User: The target is redox-active disulfide protein 2 from a Heimdallarchaeota archaeon: MIKEIEVFGPGCAKCKALKKSAEEAVEKLGWTHVKILYNTDMADVIQRGISATPALAVDGKVVLSGRYLPVNKLVALLQESE

The starting nanobody is: QVQLQESGGGLVQAGGSLRLSCAASGNTDGLHFMGWYRQAPGKEREFVAAIDSGGTAYYADSVKGRFTISRDNAKNTVYLQMNSLKPEDTAVYYCASFVGGYWGQGTQVTVSS

Predicted complex (target, then binder):
Amino acid sequence: MIKEIEVFGPGCAKCKALKKSAEEAVEKLGWTHVKILYNTDMADVIQRGISATPALAVDGKVVLSGRYLPVNKLVALLQESE
Amino acid sequence: QVQLQESGGGLVQAGGSLRLSCAASGNTDGLHFMGWYRQAPGKEREFVAAIDSGGTAYYADSVKGRFTISRDNAKNTVYLQMNSLKPEDTAVYYCASFVGGYWGQGTQVTVSS
């Protein structure tokens, strides 16, 4: 069971859009237990080996980097990560 | 789309200095976080330094105290001042824009002993 989604980026427009898509995707799935984090600490981003943002991790595992996904595609990605 | 162009590479003796530049053009509204990676022959590409739009700098441990990253937002240009160069700094240096995952073509830095 997924417990945490983390969105990474320095606060750019695409980074905020991915965070919004993650919030909407979790809402569509009815996953009221999932915590969504927005990590703008670029030292942590670099240390995790992330070189392209926006990025998204599910329970600590990066599954998307360097791009934004619309809500419906993100729902599919999250269901595959379950 | 962002185009990144590096300059300033070359041959330098150990202990010397070199300054790299990276000019960004195209759709530059996403240039919040830029930096430098390098790749030596037979090695994986590794992080060197990065700087955010507010000027906060980040460095790999191997270059701290020797390299300084800076930016000129009016010129959309990032600089890497490399001092006290060592032969192990020999590599192709790549400019990177983290937002969107863009890379330059690379510039060769060779440090002779």

How does it sit on the target?

Expert: With each chain numbered sequentially, the binder's His32 and Val99 rest against target Pro10 and Cys12. Binder Phe33, Phe47, Tyr58 and Phe98 cover a helical patch formed by target Met42, Ala43 and Ile46. Binder Tyr37, Phe98 and Trp103 meet target Ser51, while Phe98 and Gly100 form backbone-to-backbone hydrogen bonds with target Thr53. All structures and rankings here are computed predictions, not laboratory measurements.

User: With that as the template, the first trial changes Gly100 to Phe and Gly101 to Leu in CDR3. What happens?

Expert: It ranks far worse. Gly100 bonds to target Thr53 and Gly101 grazes target Ser51 and Ala52, but the variant has no reliable placement. Bulky side chains probably don't fit where the backbones come so close.

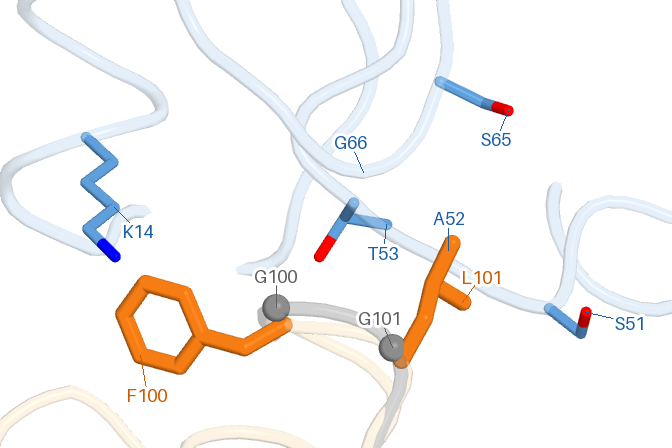
Gly100 to Phe and Gly101 to Leu, overlaid on the template's pose near target Ser51, Ala52 and Thr53, with old side chains gray, new ones orange and target residues blue. Here and below, any dashes link polar atoms that lie close in one sampled model; the discussion ignores those that don't recur across predictions.

User: What about His32 to Thr and Phe33 to Asn in CDR1?

Expert: This also ranks far worse. The original rings cover target Pro10, Cys12, Met42 and Ile46, and no clear binding arrangement emerges without them. Small polar replacements may suit this largely nonpolar surface poorly.

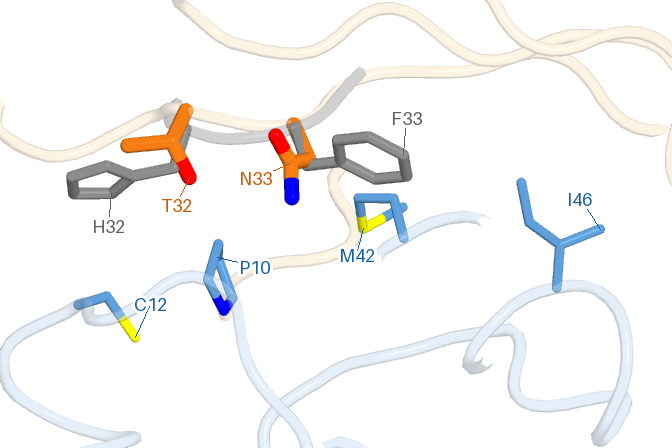
His32 to Thr and Phe33 to Asn, with target Pro10, Cys12, Met42 and Ile46.

User: And Phe33 to Leu with Phe98 to Ile, in CDR1 and CDR3?

Expert: The pair ranks far worse. The phenylalanines together touch target Met42, Ile46 and Ser51, whereas the variant's position is uncertain. Hydrophobicity alone seems insufficient, so ring size or shape may matter.

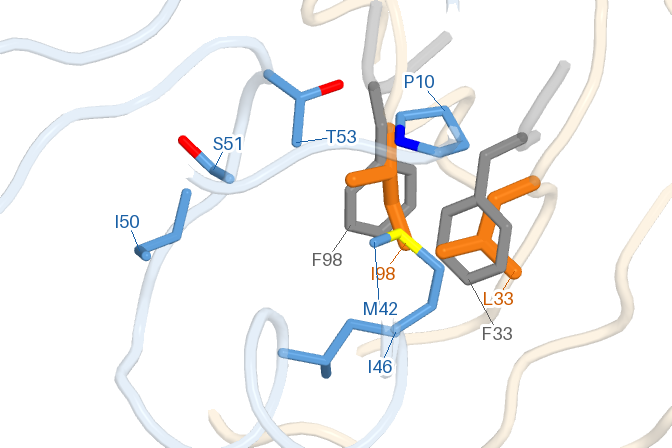
Phe33 to Leu and Phe98 to Ile, with target Met42, Ile46 and Ser51.

User: How does Val99 to Ile in CDR3 fare alone?

Expert: It ranks far worse. Valine fits against target Pro10 and Cys12, and with just one more carbon the binder cannot be placed confidently. That suggests a tight space.

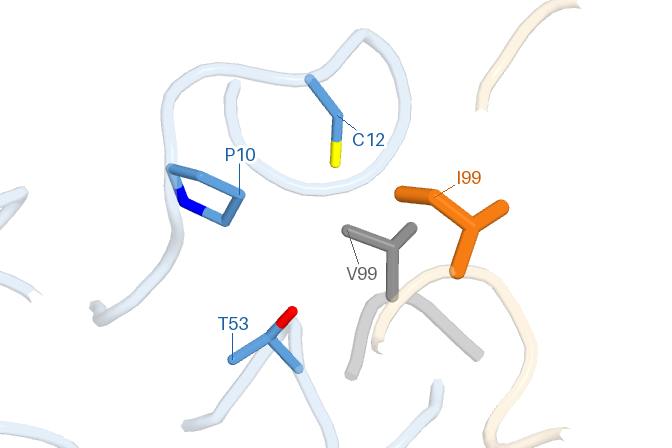
Val99 to Ile, overlaid on the template's pose beside target Pro10, Cys12 and Thr53.

User: What comes of His32 to Tyr in CDR1 and Tyr58 to Leu in CDR2?

Expert: This design ranks better and becomes the template. Tyr32 keeps histidine's contacts with target Pro10 and Cys12 and adds Gly11. Leu58 holds target Met42 and Ala43 but gives up Ile46, while binder Phe98 gains target Met42. The larger ring may cover the loop better, and leucine suits the nonpolar helix, but neither mutation can be credited alone.

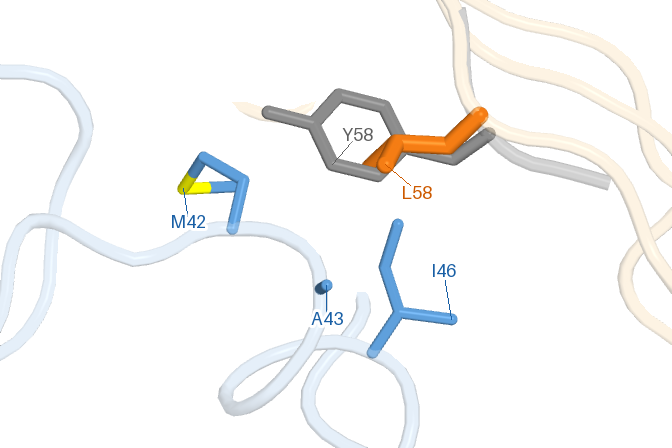
Tyr58 to Leu, with target Met42, Ala43 and Ile46.

User: What does Asp29 to Glu in CDR1 do?

Expert: It ranks better and is carried forward. Aspartate only brushes target Ala13 and Lys14. Glutamate lies against both, plus Cys12, and hydrogen-bonds to the backbone of Ala13 and Lys14. The extra methylene apparently brings the carboxylate within reach.

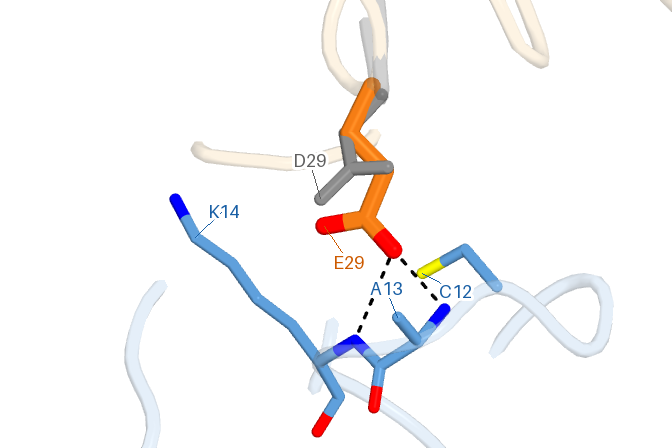
Asp29 to Glu, with target Cys12, Ala13 and Lys14.

User: How about Val99 to Met and Gly100 to Gln?

Expert: Together they rank far worse. The template's contacts with target Pro10, Cys12 and Thr53 give way to an uncertain placement. Longer side chains plausibly crowd this close-fitting stretch of CDR3.

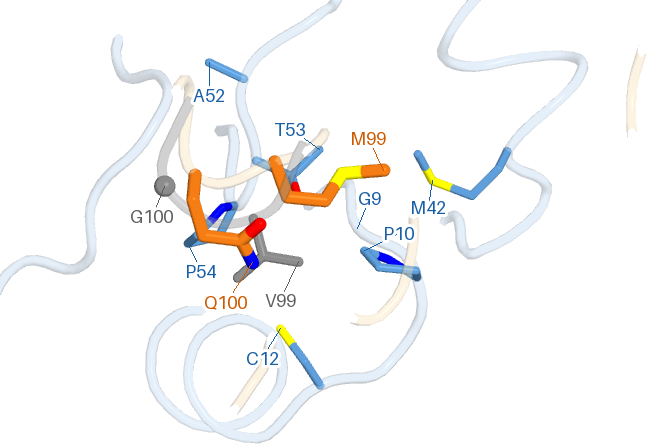
Val99 to Met and Gly100 to Gln, overlaid on the template's pose near target Pro10, Cys12 and Thr53.

User: And Phe33 to Trp by itself?

Expert: That ranks worse. In the current template, Phe33 touches target Pro10, Met42 and Ile46. Tryptophan keeps the first two but loses Ile46, and binder Glu29 loses its packing and hydrogen bond with target Lys14. The bigger ring may shift CDR1.

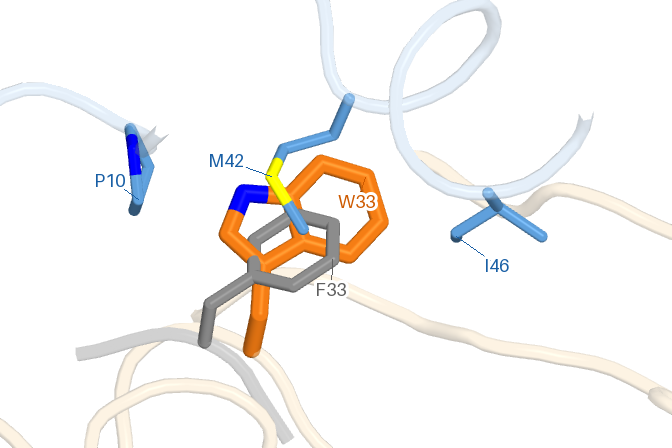
Phe33 to Trp, with target Pro10, Met42 and Ile46.

User: What about Gly30 to Asp in CDR1 with Ser53 to Val in CDR2?

Expert: The result ranks better, so both join the template. Gly30 has no lasting contact, but Asp30 forms a salt bridge with target Lys14. Meanwhile, binder Glu29 loses its contact with target Cys12 and its hydrogen bonds to the target backbone. Binder position 53 makes no consistent contact as serine or valine, so the charge pair is the likelier cause, though this trial doesn't isolate it.

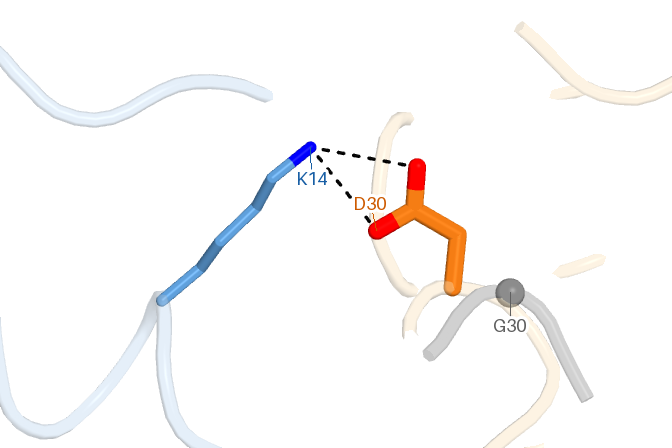
Gly30 to Asp, with target Lys14.

User: How do Phe33 to Val and Phe98 to Leu compare?

Expert: They rank worse. Val33 retains target Met42 but loses Pro10 and Ile46. Leu98 keeps target Ser51 and the backbone pairing with Thr53, but trades Met42 and Ile46 for Val45, Ala52 and packing against Thr53. Binder Leu58 moves from target Met42 to Ile46, and the salt bridge disappears. The smaller side chains seem to cover the helix less well.

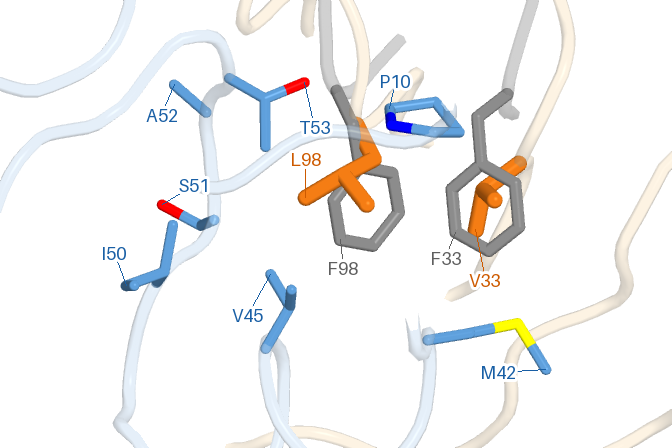
Phe33 to Val and Phe98 to Leu, with target Met42, Val45, Ser51 and Thr53.

User: What happens with Tyr32 to Trp and Val99 to Gly?

Expert: This variant ranks far worse. Both original residues lean on target Pro10 and Cys12, and no dependable complex is predicted once they change. Glycine may leave a hollow, tryptophan may be too large, or both.

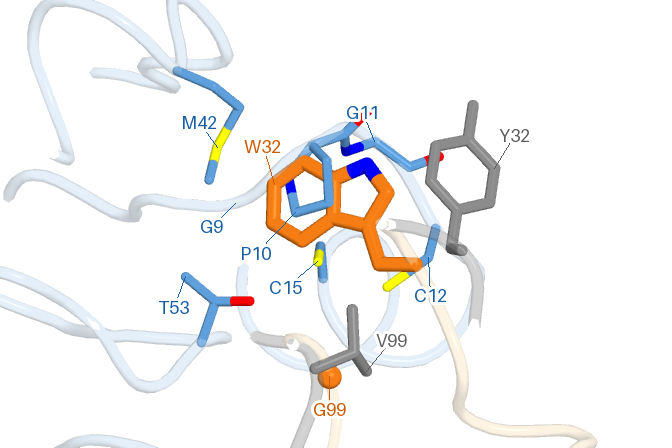
Tyr32 to Trp and Val99 to Gly, overlaid on the template's pose near target Pro10, Gly11 and Cys12.

User: And Phe33 to Tyr with Val99 to Leu?

Expert: It ranks far worse. Tyr33 gains target Gly9 and a hydrogen bond to the Thr40 backbone but loses Ile46, while Leu99 keeps target Cys12 and loses Pro10. Target Met42 now meets binder Ala50 and Asp52 instead of Leu58 and Phe98, and the salt bridge breaks. The new contacts apparently cannot offset the disturbed fit.

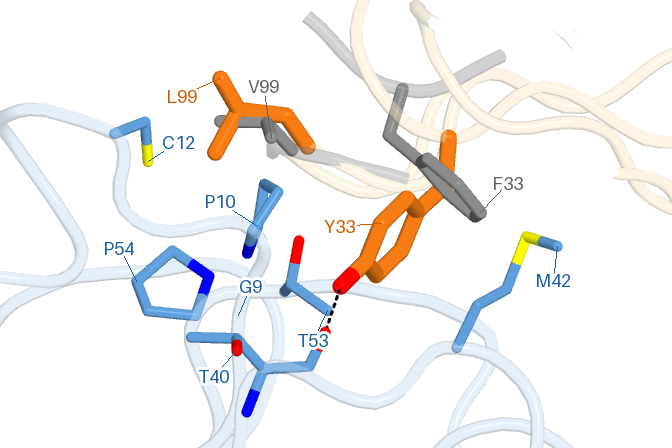
Phe33 to Tyr and Val99 to Leu, with target Gly9, Pro10, Cys12, Thr40 and Met42.

User: What about Asn27 to His and Asp30 to Glu, both in CDR1?

Expert: The design ranks worse. Asn27 skims target Lys14, whereas His27 has no persistent contact. Glu30 keeps the salt bridge, and binder Glu29 gains packing and a backbone hydrogen bond at target Ala13. These contacts don't readily explain the drop.

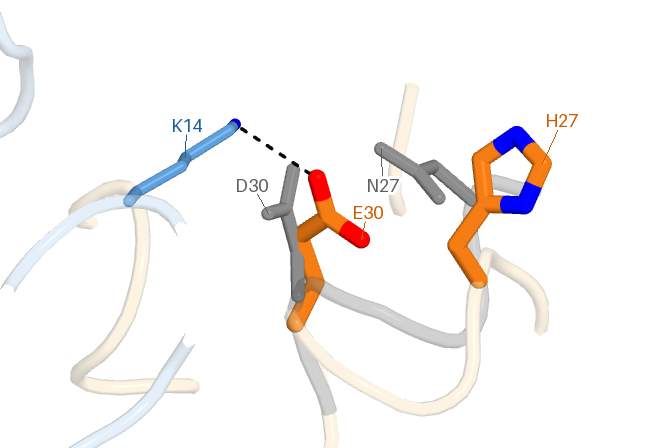
Asn27 to His and Asp30 to Glu, with target Lys14.

User: How do Leu58 to Ile in CDR2 and Gly101 to Ala in CDR3 fare?

Expert: They rank far worse. Ile58 touches target Met42 and Ala43 just as leucine does, and Ala101 presses on target Ala52, which glycine only grazes. The contacts reveal no clear cause, though the added methyl or isoleucine's branching could strain the fit.

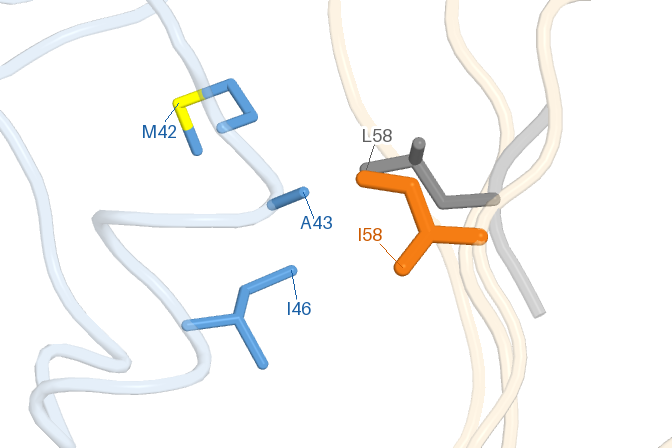
Leu58 to Ile, with target Met42, Ala43 and Ile46.

User: What if Phe33 to Trp comes with Val99 to Ala?

Expert: That combination ranks far worse. Trp33 again misses target Ile46, and Ala99 leaves target Pro10 and Cys12, only brushing Thr53. The salt bridge goes, as does a hydrogen bond from binder Phe98 to target Thr53. Alanine is probably too small to fill valine's place, compounding the cost of tryptophan.

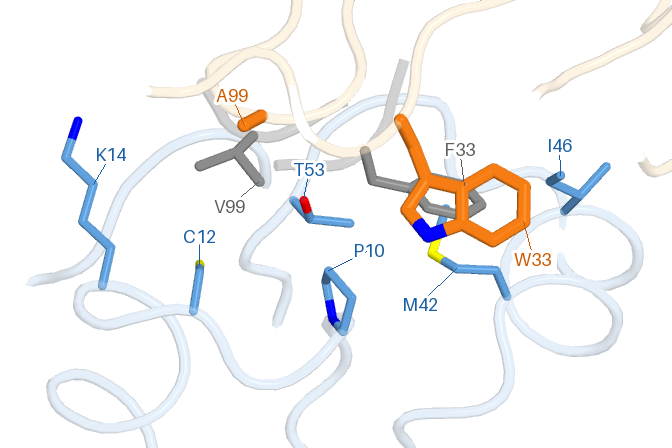
Phe33 to Trp and Val99 to Ala, with target Pro10, Cys12, Met42, Ile46 and Thr53.

User: And Tyr32 to Asp with Gly100 to Pro?

Expert: This ranks far worse too. Tyr32 covers target Pro10 and Cys12 and Gly100 pairs with target Thr53, but the variant has no trustworthy placement. Aspartate brings charge to a nonpolar spot, and proline restricts the backbone and lacks an amide hydrogen, so either could be responsible.

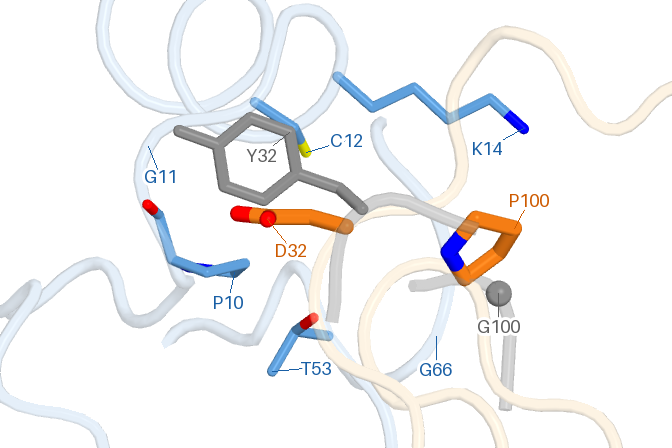
Tyr32 to Asp and Gly100 to Pro, overlaid on the template's pose near target Pro10, Cys12 and Thr53.

User: Which design is best overall?

Expert: The one carrying Asp29 to Glu, Gly30 to Asp, His32 to Tyr, Ser53 to Val and Tyr58 to Leu: QVQLQESGGGLVQAGGSLRLSCAASGNTEDLYFMGWYRQAPGKEREFVAAIDVGGTALYADSVKGRFTISRDNAKNTVYLQMNSLKPEDTAVYYCASFVGGYWGQGTQVTVSS

It ranks far better than the start, and its interface is predicted with confidence.

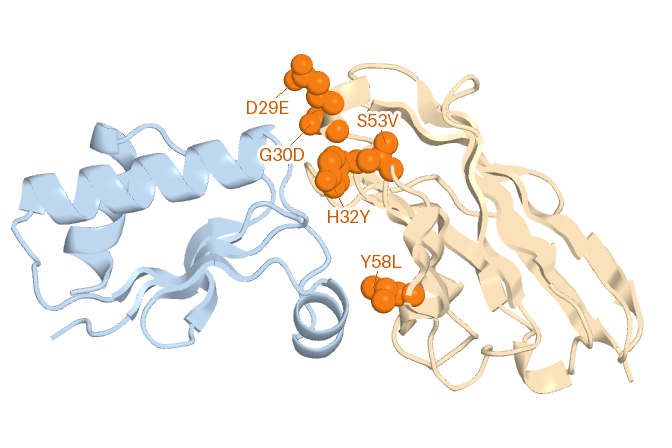
The final complex, with the target pale blue, the binder pale orange and side chains that differ from the start as orange spheres.

User: So what does this target want from a binder?

Expert: The predictions favor a closely fitted nonpolar core with an acidic edge. In the core, binder Tyr32 and Val99 cover target Pro10 and Cys12, while Phe33 and Phe98, flanked by Phe47 and Leu58, cover the target helix at Met42, Ala43 and Ile46. The backbones of binder Phe98 and Gly100 pair with target Thr53, and binder Trp103 rests on target Ser51.

At the edge, they favor glutamate at binder position 29, the only gain shown by a lone mutation, and aspartate at 30, facing target Lys14.

They disfavor replacing binder Phe33 or Val99 with anything tried, larger or smaller. Designs that swap Phe98 for an aliphatic residue or give Gly100 or Gly101 a side chain also rank worse, although those mutations always come paired with another. Shape appears to matter alongside hydrophobicity here, so even a conservative substitution in the core can be costly.